Q: The target is a BrnT family toxin, with this sequence: MKVGFDPGKDASNRAKHGLSLADADLGDWKAAFIALDDRRDYGEFRWYAYLPIDGRVHVAIYTERGDVTWMISLRRANAREVRKYDELRRR
The binder is a nanobody, which starts as: QVQLQESGGGLVQAGGSLRLSCAASGSIASIDIYGWYRQAPGKQRELVAVIQGGKIKYADSVKGRFTISRDNAKNTVYLQMDSLRPEDTAVYYCNAGSSSNPLIQYWGQGTQVTVSS

Computed backbone of the complex, before any changes:
Amino acid sequence: MKVGFDPGKDASNRAKHGLSLADADLGDWKAAFIALDDRRDYGEFRWYAYLPIDGRVHVAIYTERGDVTWMISLRRANAREVRKYDELRRR
Amino acid sequence: QVQLQESGGGLVQAGGSLRLSCAASGSIASIDIYGWYRQAPGKQRELVAVIQGGKIKYADSVKGRFTISRDNAKNTVYLQMDSLRPEDTAVYYCNAGSSSNPLIQYWGQGTQVTVSS
Repeated sequence: MKVGFDPGKDASNRAKHGLSLADADLGDWKAAFIALDDRRDYGEFRWYAYLPIDGRVHVAIYTERGDVTWMISLRRANAREVRKYDELRRR
Repeated sequence: QVQLQESGGGLVQAGGSLRLSCAASGSIASIDIYGWYRQAPGKQRELVAVIQGGKIKYADSVKGRFTISRDNAKNTVYLQMDSLRPEDTAVYYCNAGSSSNPLIQYWGQGTQVTVSS
């Protein structure tokens, strides 16, 4: 998985969530769940992912730029989101 | 193993229409994301339209002109392209993937669309 990001967004993500956007490269993408993020018109395609990193589910927002997964935000999932991830894996 | 067969490309004058088809076959039970990408010479491949369940999204450059749809009975995805412009000229690729394993993706071989002035 090629991961890229804007350095300014990485700094904001570190300040807000205590995580680098680069940490997405450590994620278990074969066990992730992804969906189109259609909550707004972002002017680009955005994807929402439940992404395990070191056994903990995270929420990642990203877009495609060529073959690069361009990270926008990364945070730990809350309890409700962890339960939703567990439900999706059981299906 | 999933096979994707595109068809419907060709040469068309600006303002015209084409309908692309992508027939999916093989082990398609886990495939729930279908998309159309395009690649013009010297440019990066770009996502044009995607359908996932009931969700549909378009690139801004084609919004209002292109329509993606799926016929589940035929396992076929379509791209209706109306009001074509010369800048729509590209090879169009069908892509199929899985929401539950994003590393699984399959590509068709592509179909050429050429829009003349």
Where do they meet?

A: The site spans the target's strand residues F33 to L36, W47 and E64, and loop residues including W29, K30, D38 and F45. The binder's CDR2 lies over target L36 and F45, while CDR3 runs alongside target I34 toward W29. Nanobody numbering here is sequential along the chain. Every structure and outcome is computed, and none is measured. Each variant is built on, and compared with, the best design so far, called the reference.

Q: Tighter or looser binding after S98W/S99R?

A: Neither, in the prediction, so the reference stays. Binder W98 only grazes target I34, as the serine does. R99 stops packing against I34 but keeps the backbone-to-backbone hydrogen bond, which needs no particular side chain.

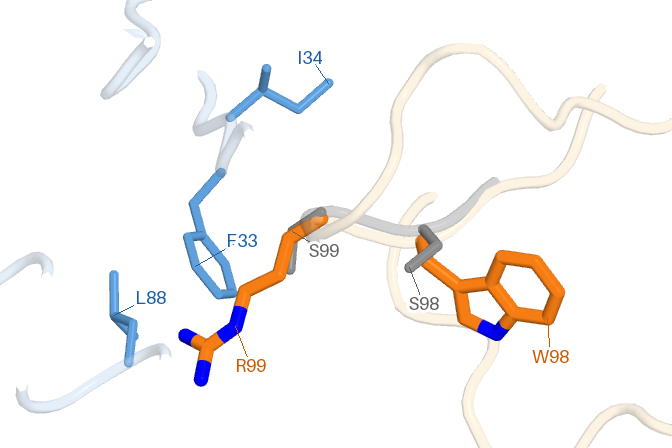
S98W and S99R near target F33, I34 and L88, with old side chains gray, new ones orange and target residues blue. In every panel, a dashed line is a polar contact in that particular model; some don't hold up in repeat predictions, and the text doesn't count them.

Q: Weaker or stronger: the binder with Y58R/L103I?

A: Neither, as modelled, and the reference is unchanged. Binder position 58 hardly reaches target F45 with either side chain. Isoleucine at 103, similar to leucine in size and greasiness, still rests against target W29 and K30.

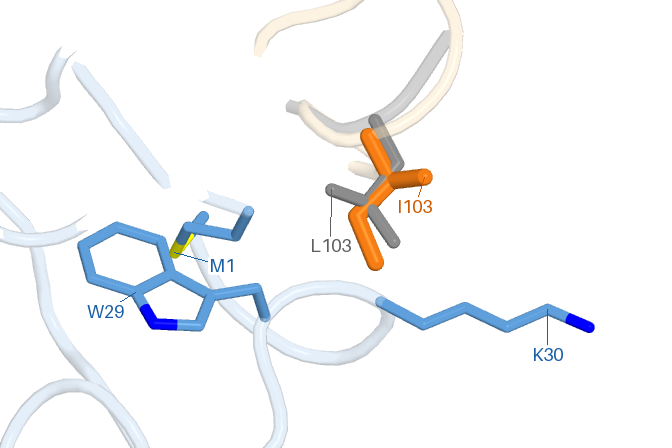
L103I beside target M1, W29 and K30.

Q: What's the binding verdict on I33W/P102Y?

A: Unfavorable: much weaker predicted binding, with no reliable placement on the target. In the reference, binder I33 sits against target I34 and W47, and binder P102 against target W29, A32 and I34. Large aromatics may crowd these spots, though either swap could be responsible.

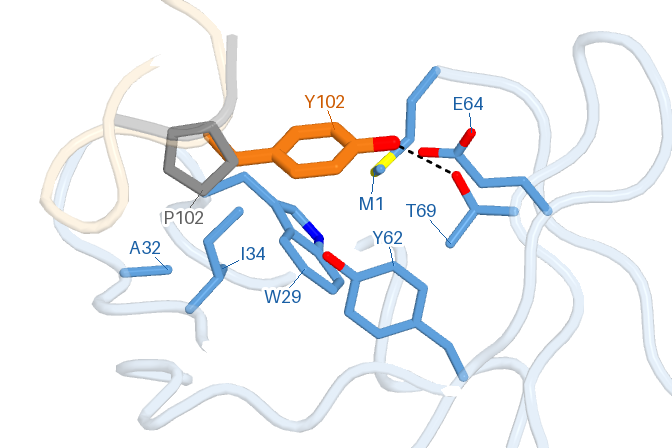
P102Y with target M1, W29, A32, I34, Y62, E64 and T69.

Q: Is the I33Y/Y58R variant a stronger binder?

A: No, it is predicted to be far weaker, and its position is again uncertain. Y58R is tolerated alongside L103I, so suspicion falls on I33Y. The space by target I34 and W47 probably suits a compact aliphatic side chain better than a ring.

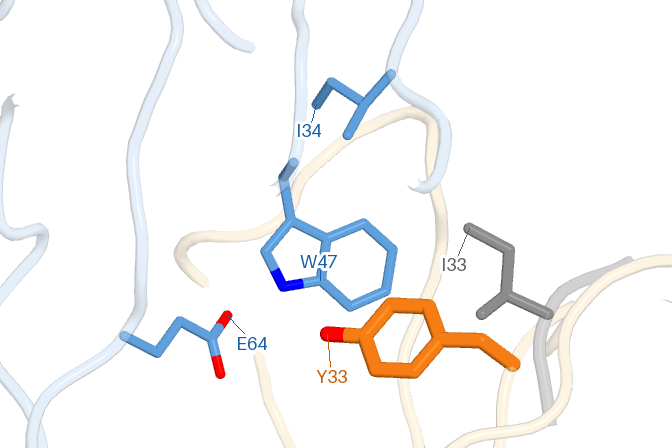
I33Y near target I34, W47 and E64.

Q: Does Y58R/S100D weaken the interaction between the binder and the target?

A: Yes, the modelled interaction weakens. Binder D100 still touches target F33, but the serine's backbone hydrogen bond to target R89 disappears, as does the bond from binder K55 to the target's L36 backbone. With R58 still peripheral, aspartate is the likelier cause, perhaps because a charge is costly beside a nonpolar ring.

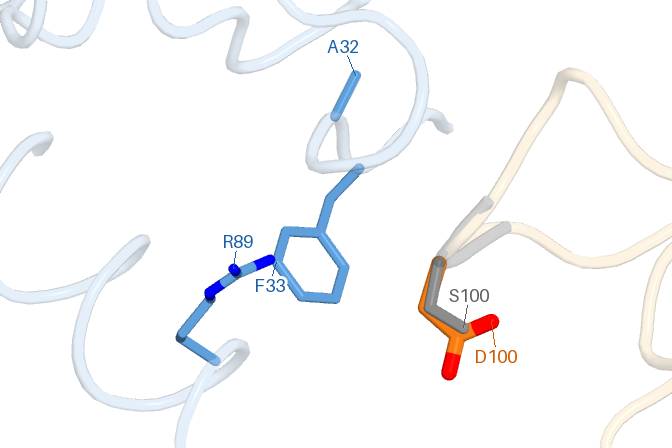
S100D with target A32, F33 and R89.

Q: Is binding preserved, improved, or reduced following I33V/N101Y?

A: Reduced, according to the prediction. The shorter binder V33 keeps target W47 but loses I34. Binder position 101 leaves target K30 to pack and hydrogen-bond with target R91. That new contact may not repay the lost hydrophobic packing.

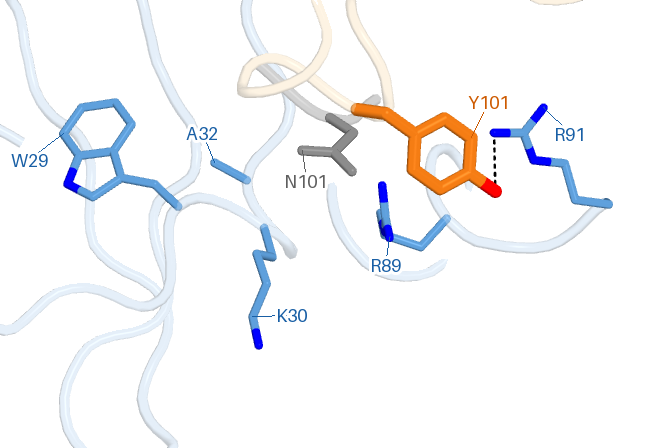
N101Y among target W29, K30, A32, R89 and R91.

Q: Tighter or looser binding after A59R/P102T?

A: Looser, as computed. Binder position 59 touches target F45 either way. Threonine at 102 keeps target I34 and hydrogen-bonds to the W29 backbone, but gives up proline's packing on W29 and A32. Its binder neighbors N101 and L103 also lose contacts, suggesting that proline's ring helps shape the loop.

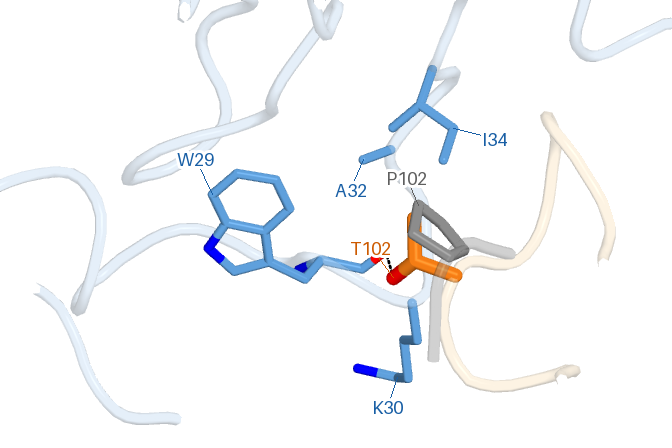
P102T against target W29, K30, A32 and I34.

Q: Weaker or stronger: the binder with K55R/S99A?

A: Far weaker in the prediction, with no trustworthy binding arrangement. In the reference, binder K55 lies along target L36 and D38 and hydrogen-bonds to the L36 backbone, while binder S99 pairs with target I34. Both swaps look mild, and the contacts don't explain so large a drop.

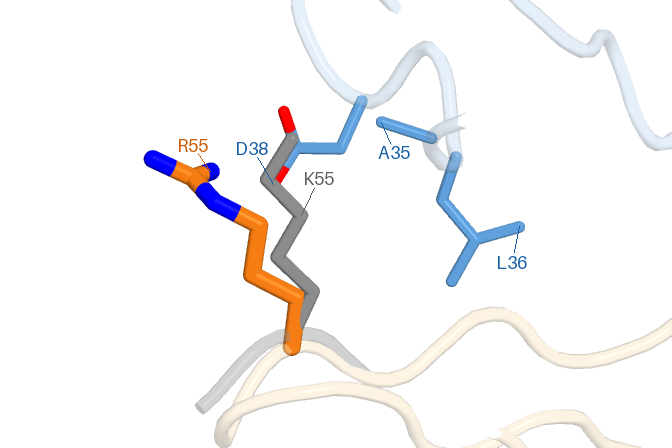
K55R, laid onto the reference pose, with target A35, L36 and D38.

Q: What's the binding verdict on K55Y/S99Y?

A: Unfavorable: much weaker computed binding, and no dependable pose. Both positions border the target's strand from I34 to L36. Crowding is conceivable, but binder position 99 can accept a long arginine, so size alone is a doubtful explanation.

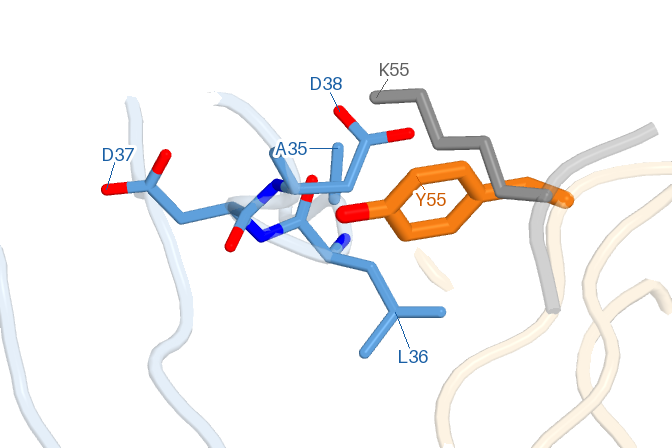
K55Y, laid onto the reference pose, with target A35, L36, D37 and D38.

Q: Is the K55E/S99V variant a stronger binder?

A: No, it is expected to be much weaker, and it finds no convincing fit. Glutamate at binder position 55 cannot donate lysine's hydrogen bond and would put a negative charge near target D38. Repulsion is plausible, but S99V could contribute too.

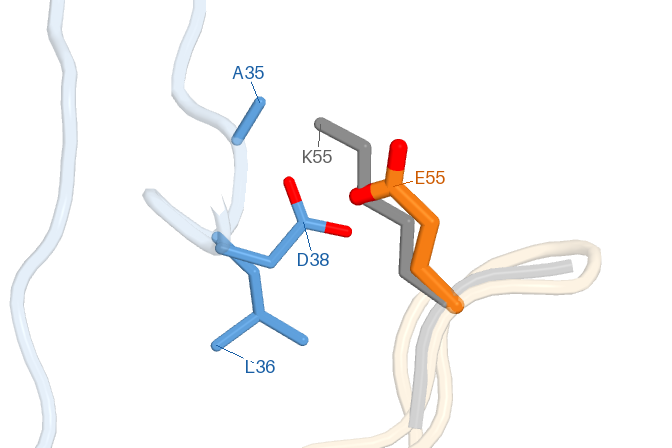
K55E, laid onto the reference pose, with target A35, L36 and D38.

Q: Does Q52V/L103W weaken the interaction?

A: Yes, the predicted interaction weakens sharply. Binder Q52 hydrogen-bonds to the target backbone at I34 and L36, which valine's side chain cannot do. V52 instead touches target D38, and binder W103 leaves target W29 and K30 for Y50. Binder I33 and K55 lose contacts too, so the whole nanobody appears to shift.

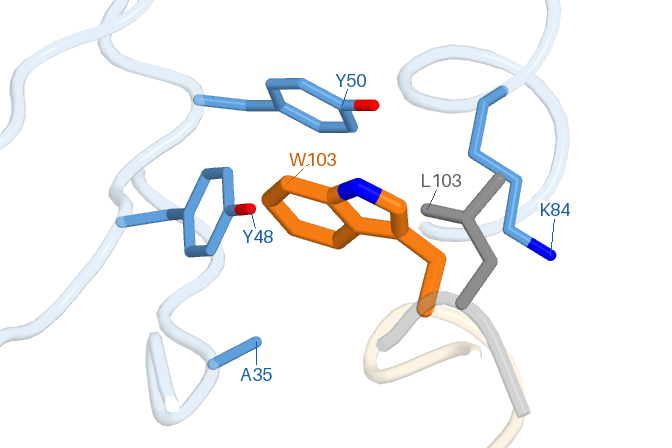
L103W with target A35, Y48, Y50 and K84, the reference binder laid onto the new pose.

Q: Is binding preserved, improved, or reduced following G97Y/Q105K?

A: Improved, in the prediction, and this variant becomes the reference. Neither original residue has a steady contact with the target. Now binder Y97 packs against target I34, and binder K105 forms a salt bridge with target E64. Added nonpolar cover and a complementary charge seem to outweigh losses elsewhere, including binder K57's salt bridge to target D41. Neither swap can be credited alone.

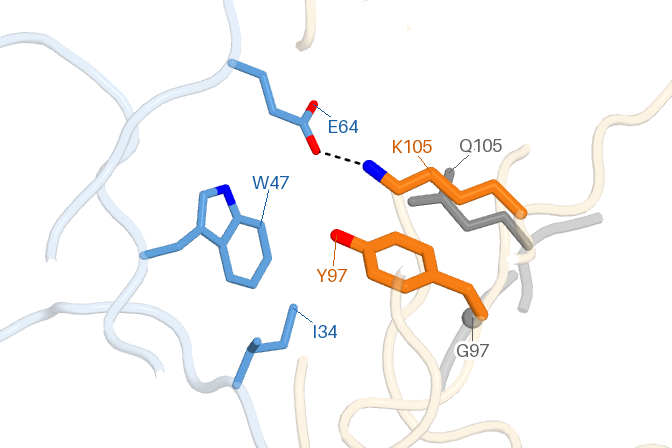
G97Y and Q105K with target I34, W47 and E64.

Q: Tighter or looser binding after S100R/L103F?

A: Looser, as modelled. Binder R100 keeps target F33 and hydrogen-bonds to the target backbone at L88 and R91, while binder F103 adds target K30 to its W29 contact. However, the new arginine sits near the positive charge of target R91, which may cancel those gains.

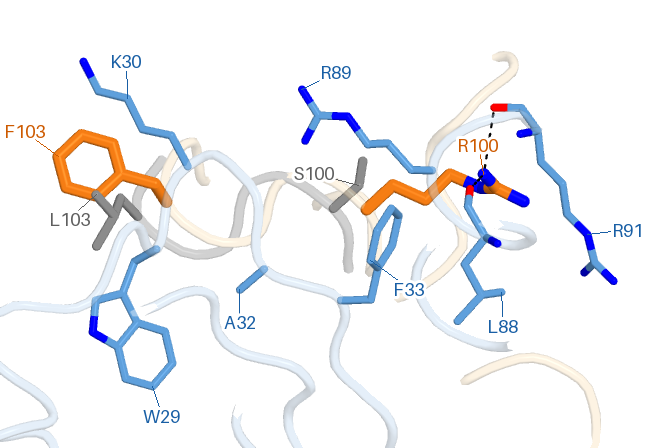
S100R and L103F with target W29, K30, A32, F33, L88, R89 and R91.

Q: Weaker or stronger: the binder with V50S/S99T?

A: Much weaker, by prediction. Binder V50 nestles among target L36, F45 and W47, whereas the small, polar serine reaches only F45. Binder T99 retains both the backbone bond and the packing with target I34, so the poorly filled hydrophobic patch is the more visible problem.

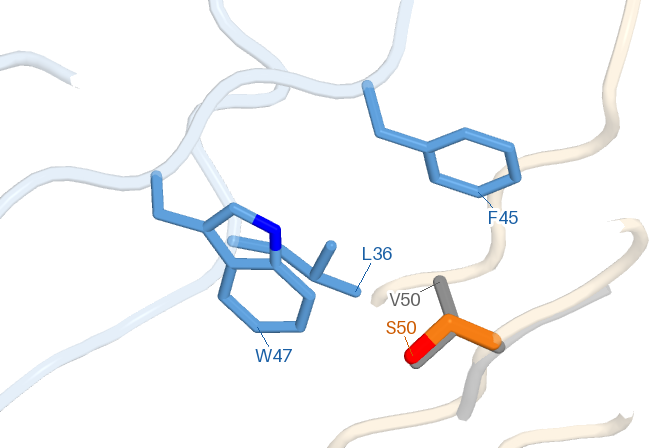
V50S facing target L36, F45 and W47.

Q: What's the binding verdict on K55V/L103I?

A: Indifferent: no real predicted change, so the reference stands. Binder V55 still lies against target L36 and D38, without lysine's hydrogen bond, and binder I103 trades target W29 for K30. Binder K105's salt bridge to target E64 also goes. Neither polar link seems essential here, which raises the possibility that the earlier K55 variants suffer from their accompanying S99 swaps.

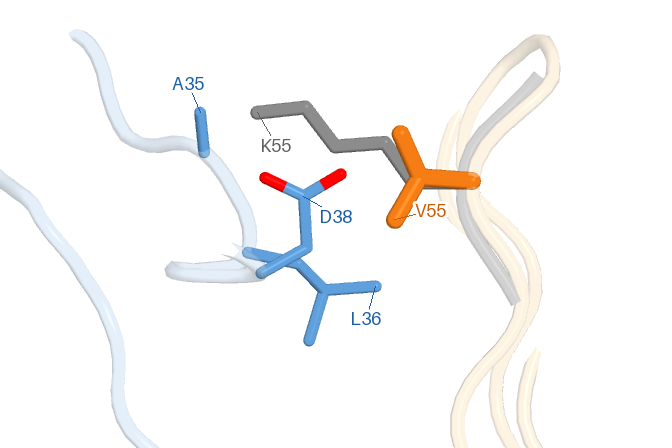
K55V beside target A35, L36 and D38.

Q: Is the V50M/K57V variant a stronger binder?

A: No, it is modelled as weaker. Binder M50 keeps target L36 and W47 but loses F45. Valine at 57 gives up lysine's contact with target D38 and its hydrogen bond to the R40 backbone, probably for lack of reach and a donor group. Binder Y97 also comes away from target I34.

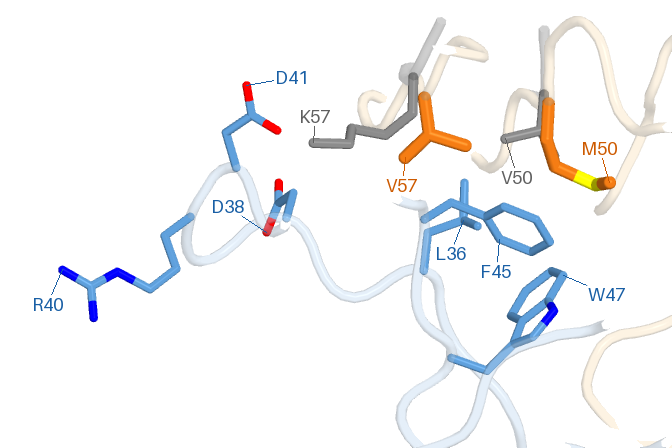
V50M and K57V with target L36, D38, R40, D41, F45 and W47.

Q: Does G54P/N101Q weaken the interaction?

A: No, the predicted interaction tightens, and this variant becomes the reference. Binder position 54 has no lasting target contact before or after, and position 101 goes from brushing target K30 and A32 to having none either. Binder P102 regains target A32, while binder Q52 loses its bond to the target's I34 backbone. These contacts don't account for the gain, though proline may stiffen CDR2 in a useful shape.

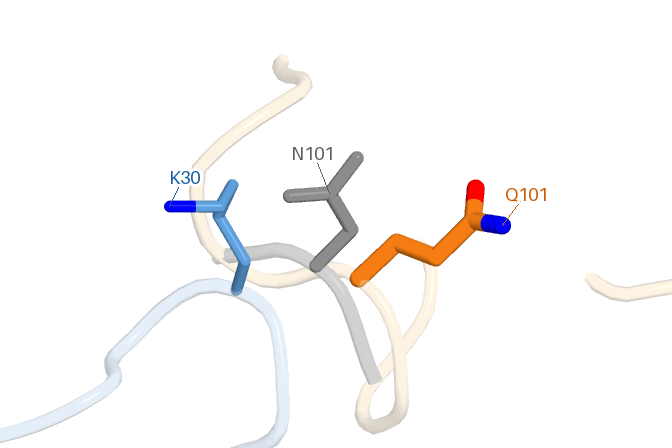
N101Q near target K30.

Q: Is binding preserved, improved, or reduced following V50W/S100F?

A: Reduced, as computed. Binder W50 touches the same target residues as valine, and binder F100 reaches beyond target F33 to L88 and R89. Yet binder I33 loses target W47, and binder K57 loses target D38 and the R40 backbone. The bulky tryptophan may be pushing its neighbors out of place.

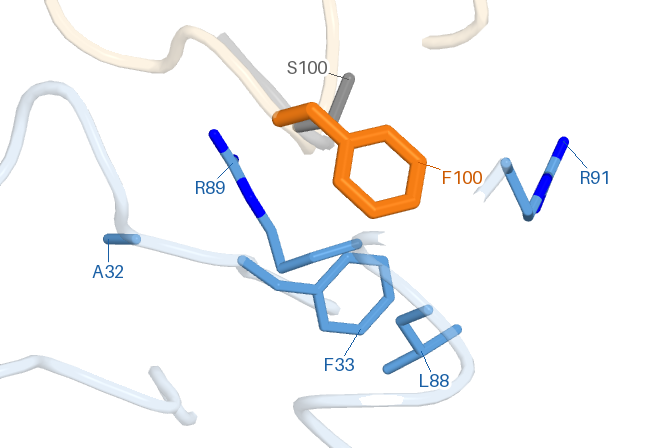
S100F with target A32, F33, L88, R89 and R91.

Q: Tighter or looser binding after S100M/L103V?

A: Neither, really, in the prediction, so the reference holds. Binder M100 adds packing on target L88 and R89 and a backbone hydrogen bond to R89, and binder V103 keeps target W29 and K30. Binder S99 stops packing against target I34. Extra contacts at the rim appear to bring little net benefit.

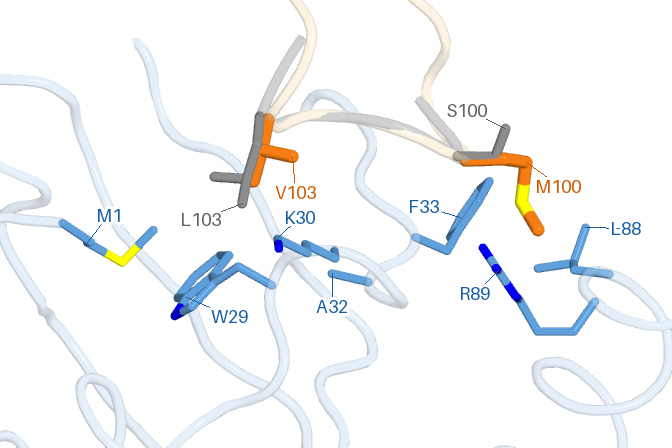
S100M and L103V with target M1, W29, K30, A32, F33, L88 and R89.

Q: Which design comes out best overall?

A: The one carrying G54P/G97Y/N101Q/Q105K. It is predicted to bind far better than the starting nanobody, with a confidently modelled interface.
Its sequence is: QVQLQESGGGLVQAGGSLRLSCAASGSIASIDIYGWYRQAPGKQRELVAVIQGPKIKYADSVKGRFTISRDNAKNTVYLQMDSLRPEDTAVYYCNAYSSSQPLIKYWGQGTQVTVSS

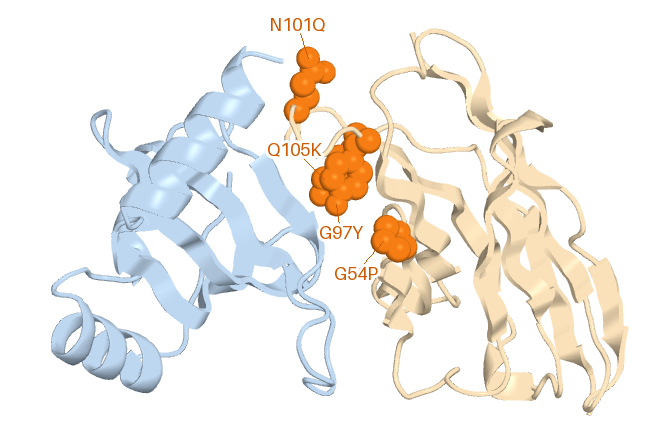
The final complex, with the target pale blue, the binder pale orange and side chains that differ from the start as orange spheres.

Q: What does this target want from a binder?

A: The predictions favor well-fitted hydrophobic cover of target I34, L36, F45 and W47. On the binder, that means isoleucine at 33, valine at 50 and proline at 102, with tyrosine at 97 adding to the packing on I34.

They also favor polar partners for the target's exposed backbone: binder S99 pairing with I34, Q52 bonding to L36, and the long K57 reaching R40. Target E64 takes a hydrogen bond from binder Y37 and a salt bridge from binder K105, though the bridge seems dispensable. Binder P54 and Q101 are favored together, for reasons the contacts leave open.

There is some latitude in the binder: position 103 accepts leucine, isoleucine or valine, 55 lysine or valine, and 100 serine or methionine. Since all swaps come in pairs, individual blame is an inference. Still, the predictions argue against aromatics at 33, 102 and 103, shrinking or enlarging V50, removing Q52's amide, and either charge at 100. Extra contacts at the edge are not expected to make up for a disturbed hydrophobic center.